User: The target is barstar, the barnase inhibitor, from Actinomycetes.

Target sequence: MRLYNGEHYGQTPDDPPGETYELHGNHIVDEASFYCAIGEAVNGPGGYFGASLDALSDCLCGGFGATVPFTLIWHDSDVAREHLTRLMGWEDEQPTYFKSIVDVLQSKGVNTVLR

Starting minibinder: SSLLRITLRAVFDLIKRLQAAGREEDKVEFSRRAIEIEMEYEETGDEERMYREMLEVMREFEELL

Predicted structure:
């Protein structure tokens, strides 16, 4: 007997490269809210696109809904900039978590537009 | 890391199964709990604990399917 749900697992295609996703930043006030928001921007409500910088980087390699290069329009990005202030790393620069997100996105081919 | 990548695939796949089943509220709740577990991993570096906790949550939501 063939089950409908079983036929669709493992065959969900990514969006093609060149897409534009809208990230609505007005409620991005901590790291968890960022990952909720980007998961929704890429994969719809309740969608998933990583929950750490390492996971975000892996998701950008393909298989999780989107194909780089793409454009991410980040509305109200100042909200995240003002809240995601945890310092990362042990080097002289020590970027904020916000800066680290943007760096991962840009390094992987995401045209990140901060608004 | 291979354990992180296995976990990401499993989480993504379960979210798609909940979506296909029309379980939108459960999908959102599972996604939120998965994010919380992965955030703890980012702070601790404990990949095996992340994997175990994720499997426990996944079993809970798989019972709805």
């Amino acid at each position: 007997m063939r089950l409908y749900n079983g036929e669709h697992y493992g065959q969900t295609p990514d969006d093609p490269p060149g897409e534009t996703y809208e990230l609505h930043g007005n409620h991005i006030v901590d790291e968890a809210s960022f990952y909720c928001a980007i998961g929704e921007a890429v994969n719809g409500p309740g969608g998933y696109f990583g929950a750490s910088l390492d996971a975000l980087s892996d998701c950008l390699c393909g298989g999780f809904g989107a194909t780089v290069p793409f454009t991410l329009i980040w509305h109200d990005s100042d909200v995240a900039r003002e809240h995601l202030t945890r310092l990362m790393g042990w080097e002289d620069e020590q970027p904020t978590y916000f800066k680290s997100i943007v760096d991962v996105l840009q390094s992987k081919g995401v045209n990140t537009v901060l608004r | 890391s291979s354990l992180l990548r296995i976990t990401l695939r499993a989480v993504f796949d379960l979210i798609k199964r909940l979506q296909a089943a029309g379980r939108e509220e459960d999908k959102v709740e599972f996604s939120r709990r998965a994010i919380e577990i992965e955030m703890e991993y980012e702070e601790t570096g404990d990949e095996e604990r992340m994997y175990r906790e994720m499997l426990e949550v996944m079993r809970e939501f798989e019972e709805l399917l």

Every structure and outcome here reflects a computed prediction rather than a laboratory measurement.

What does p.Leu8Pro + p.Glu38Gly do to the binder?

Expert: Predicted affinity is lower. Leu8 originally rests against target Tyr48, Ala55, Asp58 and Phe64, while Glu38 hydrogen-bonds to target Tyr48 and the Ala51 backbone. The mutant cannot be placed reliably. Proline and glycine both tend to weaken helices, so either could contribute. The starting design remains the reference.

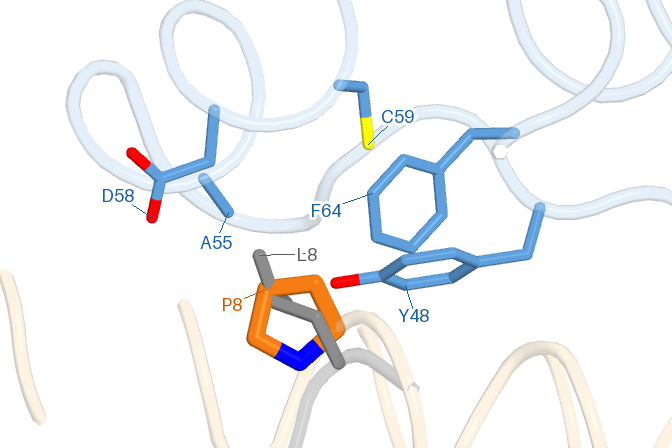
Binder p.Leu8Pro near target Tyr48, Asp58 and Phe64, with the old side chain gray, the new one orange and target residues blue. These views use one predicted model apiece and draw its polar contacts as dashes; the description keeps to bonds found in a majority of the models.

User: What about p.Phe12Gly + p.Ile35Phe?

Expert: It ranks far lower, with no dependable binding position. Glycine removes the first-helix ring that meets target Phe64. On the second helix, phenylalanine may crowd the spot where Ile35 fits against target Ala32, Tyr35, Cys36 and Ala51.

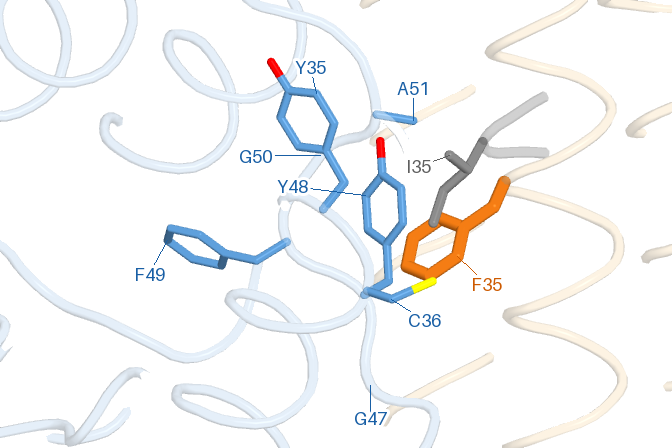
Binder p.Ile35Phe near target Tyr35, Cys36 and Ala51.

User: And p.Phe12Arg + p.Lys27Arg?

Expert: The modelled interface deteriorates sharply. In the reference, Phe12 touches target Phe64, and Lys27 hydrogen-bonds to the backbone of target Pro45 while leaning on Gly46. The mutant's placement is too uncertain to show what either arginine does.

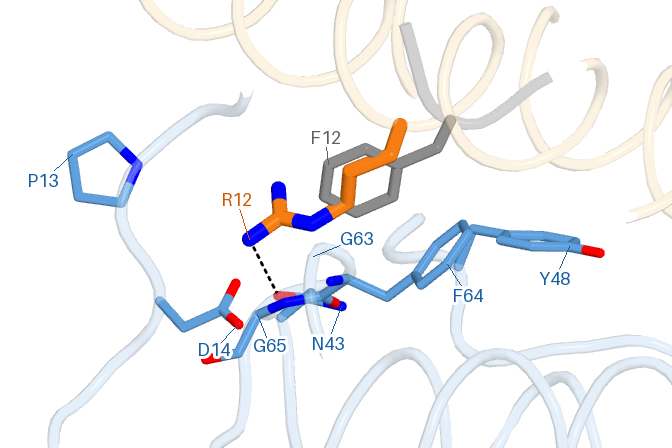
Binder p.Phe12Arg near target Tyr48, Gly63 and Phe64.

User: How does p.Lys16Arg fare?

Expert: Its rank is about the same. Lys16 only grazes target Thr12, whereas arginine lies against it and forms a hydrogen bond. That apparently adds little, and the swap is not kept.

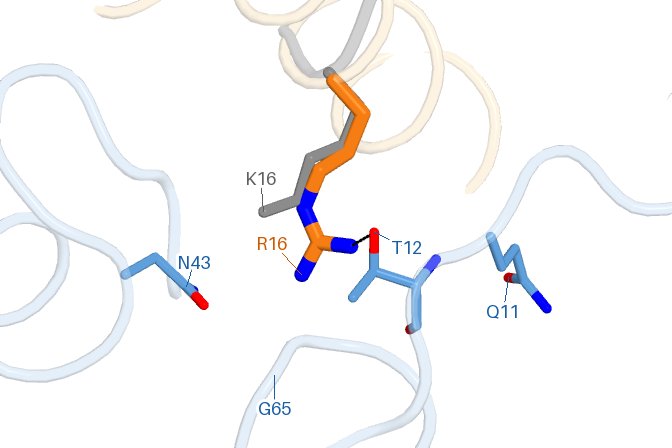
Binder p.Lys16Arg near target Gln11 and Thr12.

User: What happens with p.Phe12His?

Expert: This swap is predicted to destabilize the complex. Histidine still touches target Phe64 and adds hydrogen bonds to the Gly63 and Phe64 backbone, but binder Glu42 loses its bond to the backbone of target Leu53. A nonpolar ring may suit this site better.

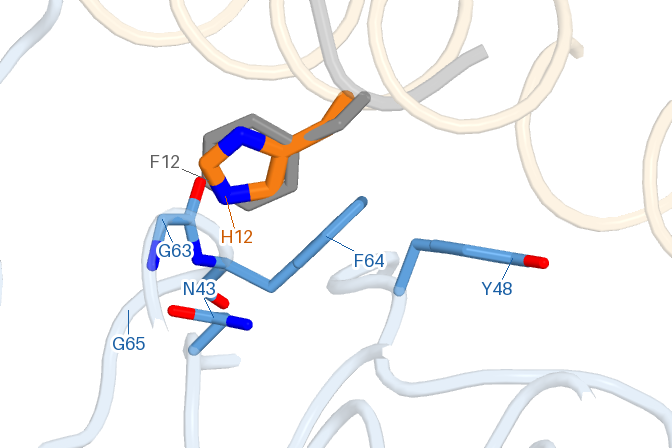
Binder p.Phe12His near target Gly63 and Phe64.

User: And p.Glu42Arg?

Expert: Predicted affinity is essentially unchanged. Glu42 forms a salt bridge with target Arg86 and hydrogen-bonds to Tyr97 and the Leu53 backbone, but sits near the target's negative Glu31. Arginine gives up those bonds, pairing with Glu31 while facing positive Arg86. The trade seems to balance, and Glu42 stays.

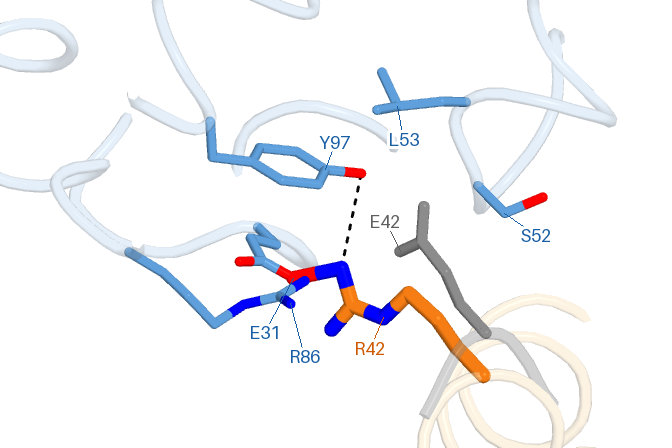
Binder p.Glu42Arg near target Glu31, Arg86 and Tyr97.

User: What of p.Arg9His + p.Ile15Gln?

Expert: The mutant ranks lower. His9 keeps contact with target Phe64 but loses arginine's hydrogen bond to the Gly63 backbone. Gln15 stays against target Tyr48 and bonds to its backbone. The cost could lie in histidine's shorter reach or glutamine's polarity.

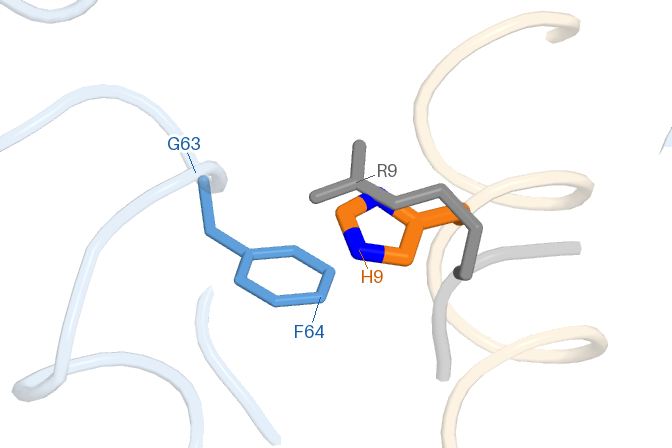
Binder p.Arg9His near target Gly63 and Phe64.

User: What does p.Phe12Arg do alone?

Expert: Predicted affinity is lower. Arg12 keeps touching target Phe64 and bonds to the Gly63 backbone, while binder Arg9 loses those same interactions, suggesting competition. The drop is smaller than with p.Lys27Arg included, so that swap probably does additional harm.

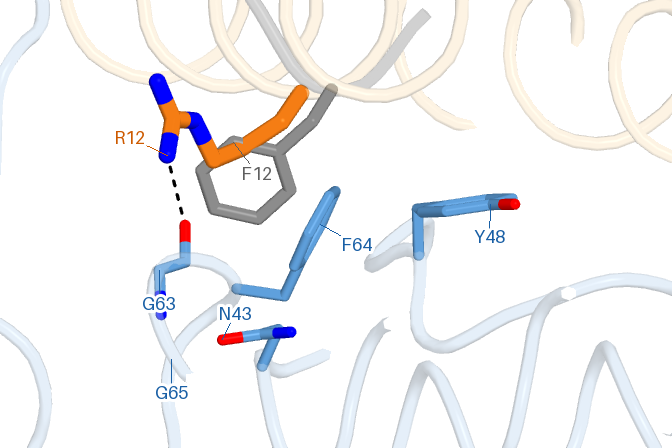
Binder p.Phe12Arg near target Gly63, Phe64 and Gly65.

User: How about p.Met39Tyr?

Expert: The modelled interface deteriorates. Tyrosine, like methionine, rests on target Glu31. Binder Ser31 gains hydrogen bonds to the backbone of target Gly46 and Gly47, but binder Glu42 loses its bond to target Leu53. The rigid ring may unseat this stretch of helix.

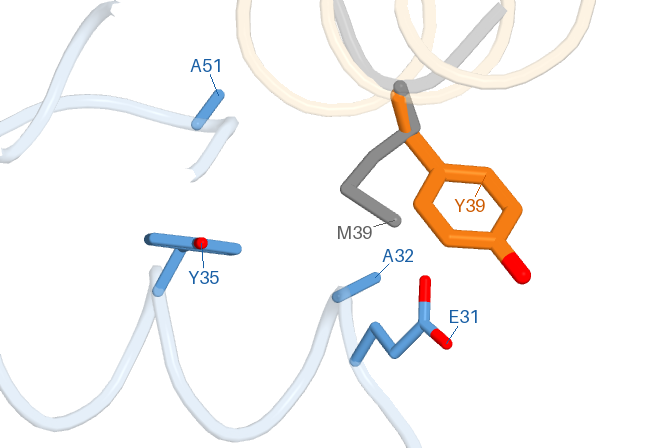
Binder p.Met39Tyr near target Glu31, Ala32 and Tyr35.

User: And p.Ile15Phe + p.Ala20Met?

Expert: Together they rank lower. Position 15 leaves target Tyr48 for Asn43, Gly46 and Gly47, while Met20 reaches target Tyr9, where alanine has no lasting contact. Binder Glu42 again loses its bond to target Leu53. The new contacts may not repay those losses.

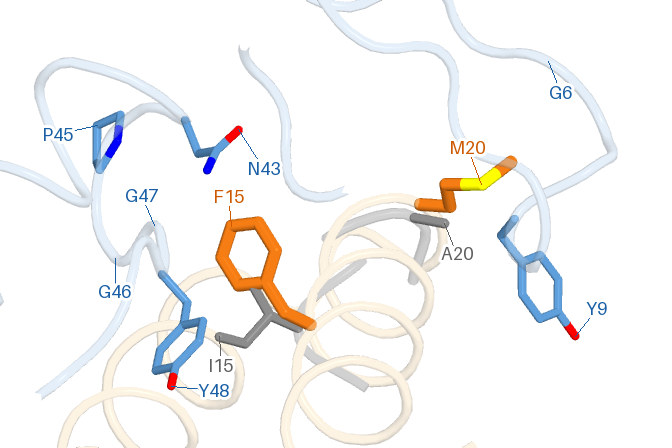
Binder p.Ile15Phe + p.Ala20Met near target Tyr9, Asn43 and Tyr48.

User: What about p.Leu8Asn + p.Met39Leu?

Expert: Predicted affinity is much higher, and this mutant becomes the reference. Asn8 retains most of leucine's packing and adds hydrogen bonds to target Tyr48, Asp58 and the Ala55 backbone. Leu39 extends contact from target Glu31 to Ala32 and Tyr35. The binder shifts, and its Arg5 forms a salt bridge with target Asp58. An amide plausibly satisfies the polar groups around position 8 while leucine fits snugly at 39, but their contributions cannot be separated.

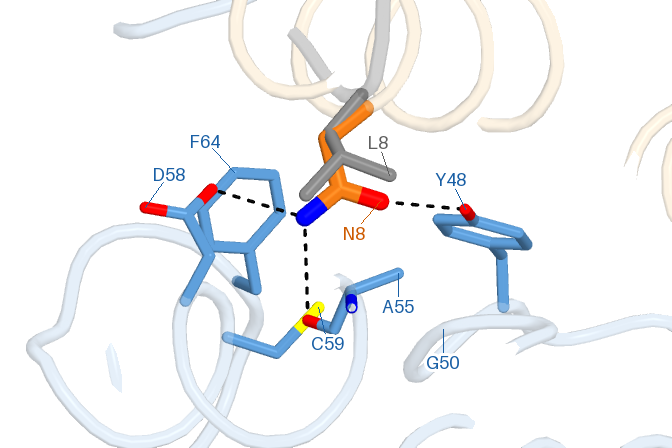
Binder p.Leu8Asn near target Tyr48, Ala55 and Asp58.

User: How does p.Lys27Ala fare?

Expert: The modelled interface improves greatly, making this the reference. Alanine gives up lysine's hydrogen bond to target Pro45 and only brushes that loop. However, binder Gln19 now bonds to the backbone of target Asn43 and Pro45, and binder Glu24 settles against Pro45. Removing a long side chain probably lets its neighbours engage the loop, outweighing lost contacts with target Asp54 and Ala55.

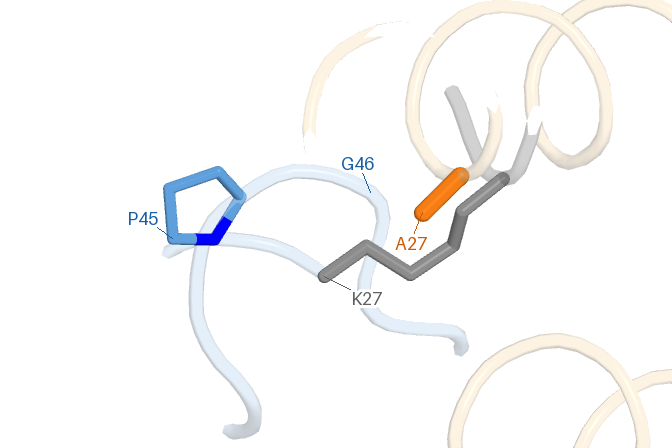
Binder p.Lys27Ala near target Pro45 and Gly46.

User: And p.Glu43Arg?

Expert: It ranks about level, so the reference stands. Neither side chain touches barstar consistently. Binder Leu4 gains contact with target Asp54, Ala55 and Asp58, without evident benefit.

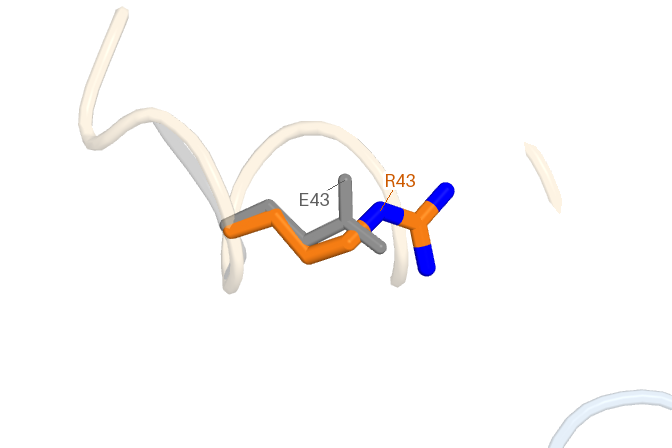
Binder p.Glu43Arg, with no target residue close enough to draw.

User: What does p.Arg17Ser + p.Tyr51Phe do?

Expert: Predicted affinity hardly moves, and neither swap is kept. Arg17 has no stable partner in the reference, and serine merely skims target Tyr9. On the third helix, position 51 loses contact with target Leu3, which seems dispensable.

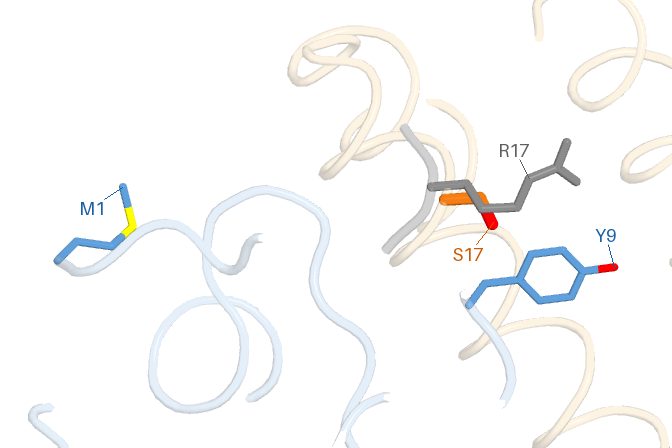
Binder p.Arg17Ser near target Met1 and Tyr9.

User: What happens with p.Gln19Asn?

Expert: It is predicted to destabilize the complex severely. Asparagine keeps the hydrogen bond to the backbone of target Pro45 but loses the one to Asn43. It carries the same amide on a chain one carbon shorter, so reach is the likely problem.

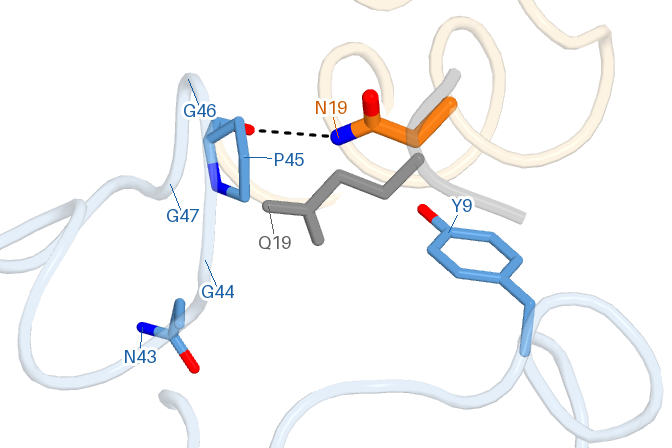
Binder p.Gln19Asn near target Asn43 and Pro45.

User: And p.Ile6Phe + p.Arg17Val?

Expert: The ranking holds roughly steady, leaving the reference in place. Position 6 loses contact with target Leu3 and Tyr4, while Val17 gains contact with target Tyr4 and Tyr9. These changes may cancel or simply matter little.

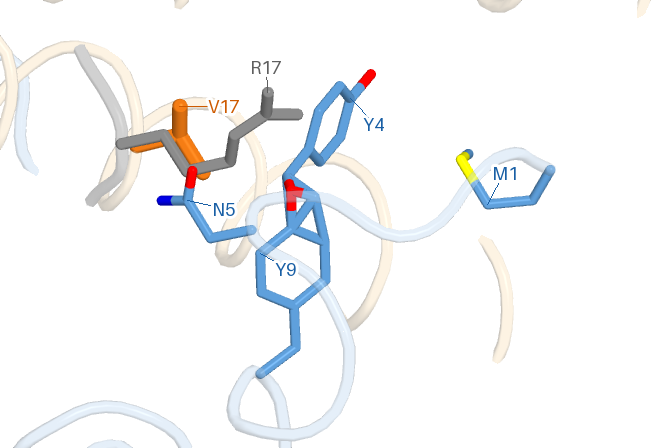
Binder p.Arg17Val near target Tyr4 and Tyr9.

User: How about p.Glu38Gly + p.Glu43Arg?

Expert: This mutant ranks higher and becomes the reference. Gly38 loses glutamate's hydrogen bond to target Tyr48 and scarcely meets Ala51 and Ser52. Position 43, previously free, now lies against target Arg86 despite their like charges. Binder Leu4 regains target Asp54, and binder Asn8 again bonds to the backbone of target Ala55. Since p.Glu43Arg alone is neutral, the gain seems to need Gly38, alone or with Arg43, perhaps because less bulk lets the binder settle.

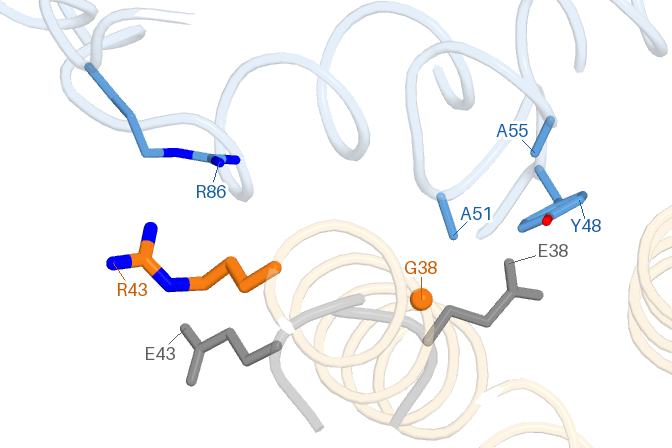
Binder p.Glu38Gly + p.Glu43Arg near target Tyr48, Ala51 and Arg86.

User: What about p.Asn8Pro + p.Arg43Glu?

Expert: Predicted affinity is lower. Pro8 still touches target Tyr48 and Phe64 but lacks asparagine's hydrogen bonds and may distort the helix. Glu43 hardly reaches target Arg86, despite its complementary charge. Proline is the likelier cause, though it never appears alone.

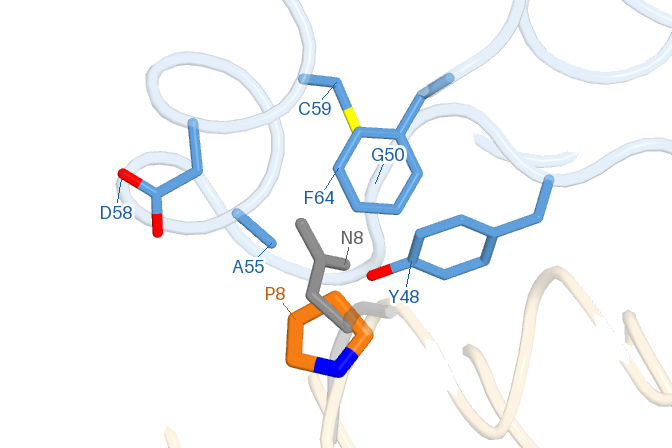
Binder p.Asn8Pro near target Tyr48, Asp58 and Phe64.

User: Which design ranks highest overall, and what does barstar want from a binder?

Expert: The best carries p.Leu8Asn + p.Lys27Ala + p.Glu38Gly + p.Met39Leu + p.Glu43Arg. It ranks far above the start, with a confidently predicted interface.

Its sequence: SSLLRITNRAVFDLIKRLQAAGREEDAVEFSRRAIEIGLEYERTGDEERMYREMLEVMREFEELL

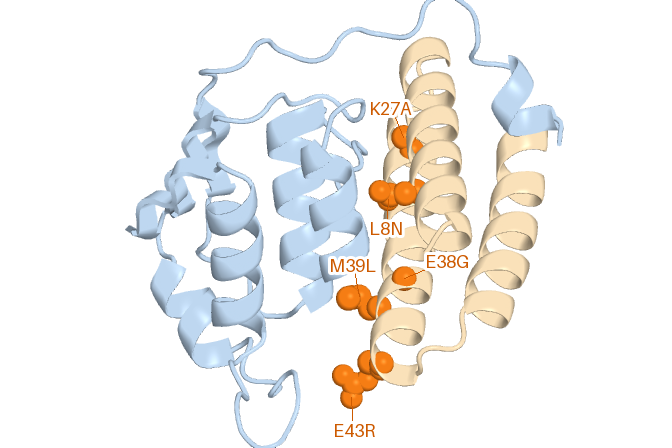
The whole final complex, with barstar pale blue, the binder pale orange and side chains that differ from the start as orange spheres.

On the binder's first helix, the predictions favor a small amide at 8 to hydrogen-bond with target Tyr48 and Asp58, nonpolar Phe12 and Ile15 around target Tyr48 and Phe64, and Arg9 reaching the backbone of target Gly63. Barstar's loop from Asn43 to Gly46 is best met by glutamine's full length at 19 and a small residue at 27.

On the second helix, they favor aliphatic Ile35 and Leu39 against target Ala32 and Tyr35, and Gly38 in the company of Arg43. Position 42 accepts glutamate or arginine, pairing with target Arg86 or Glu31 respectively. The preferences at 12, 19 and 27 rest on single swaps, while most others come from paired ones and are less certain.

The predictions argue against histidine or arginine at 12, a shorter amide at 19, a long basic side chain at 27 and tyrosine at 39, and more tentatively against proline at 8 or phenylalanine at 15 or 35.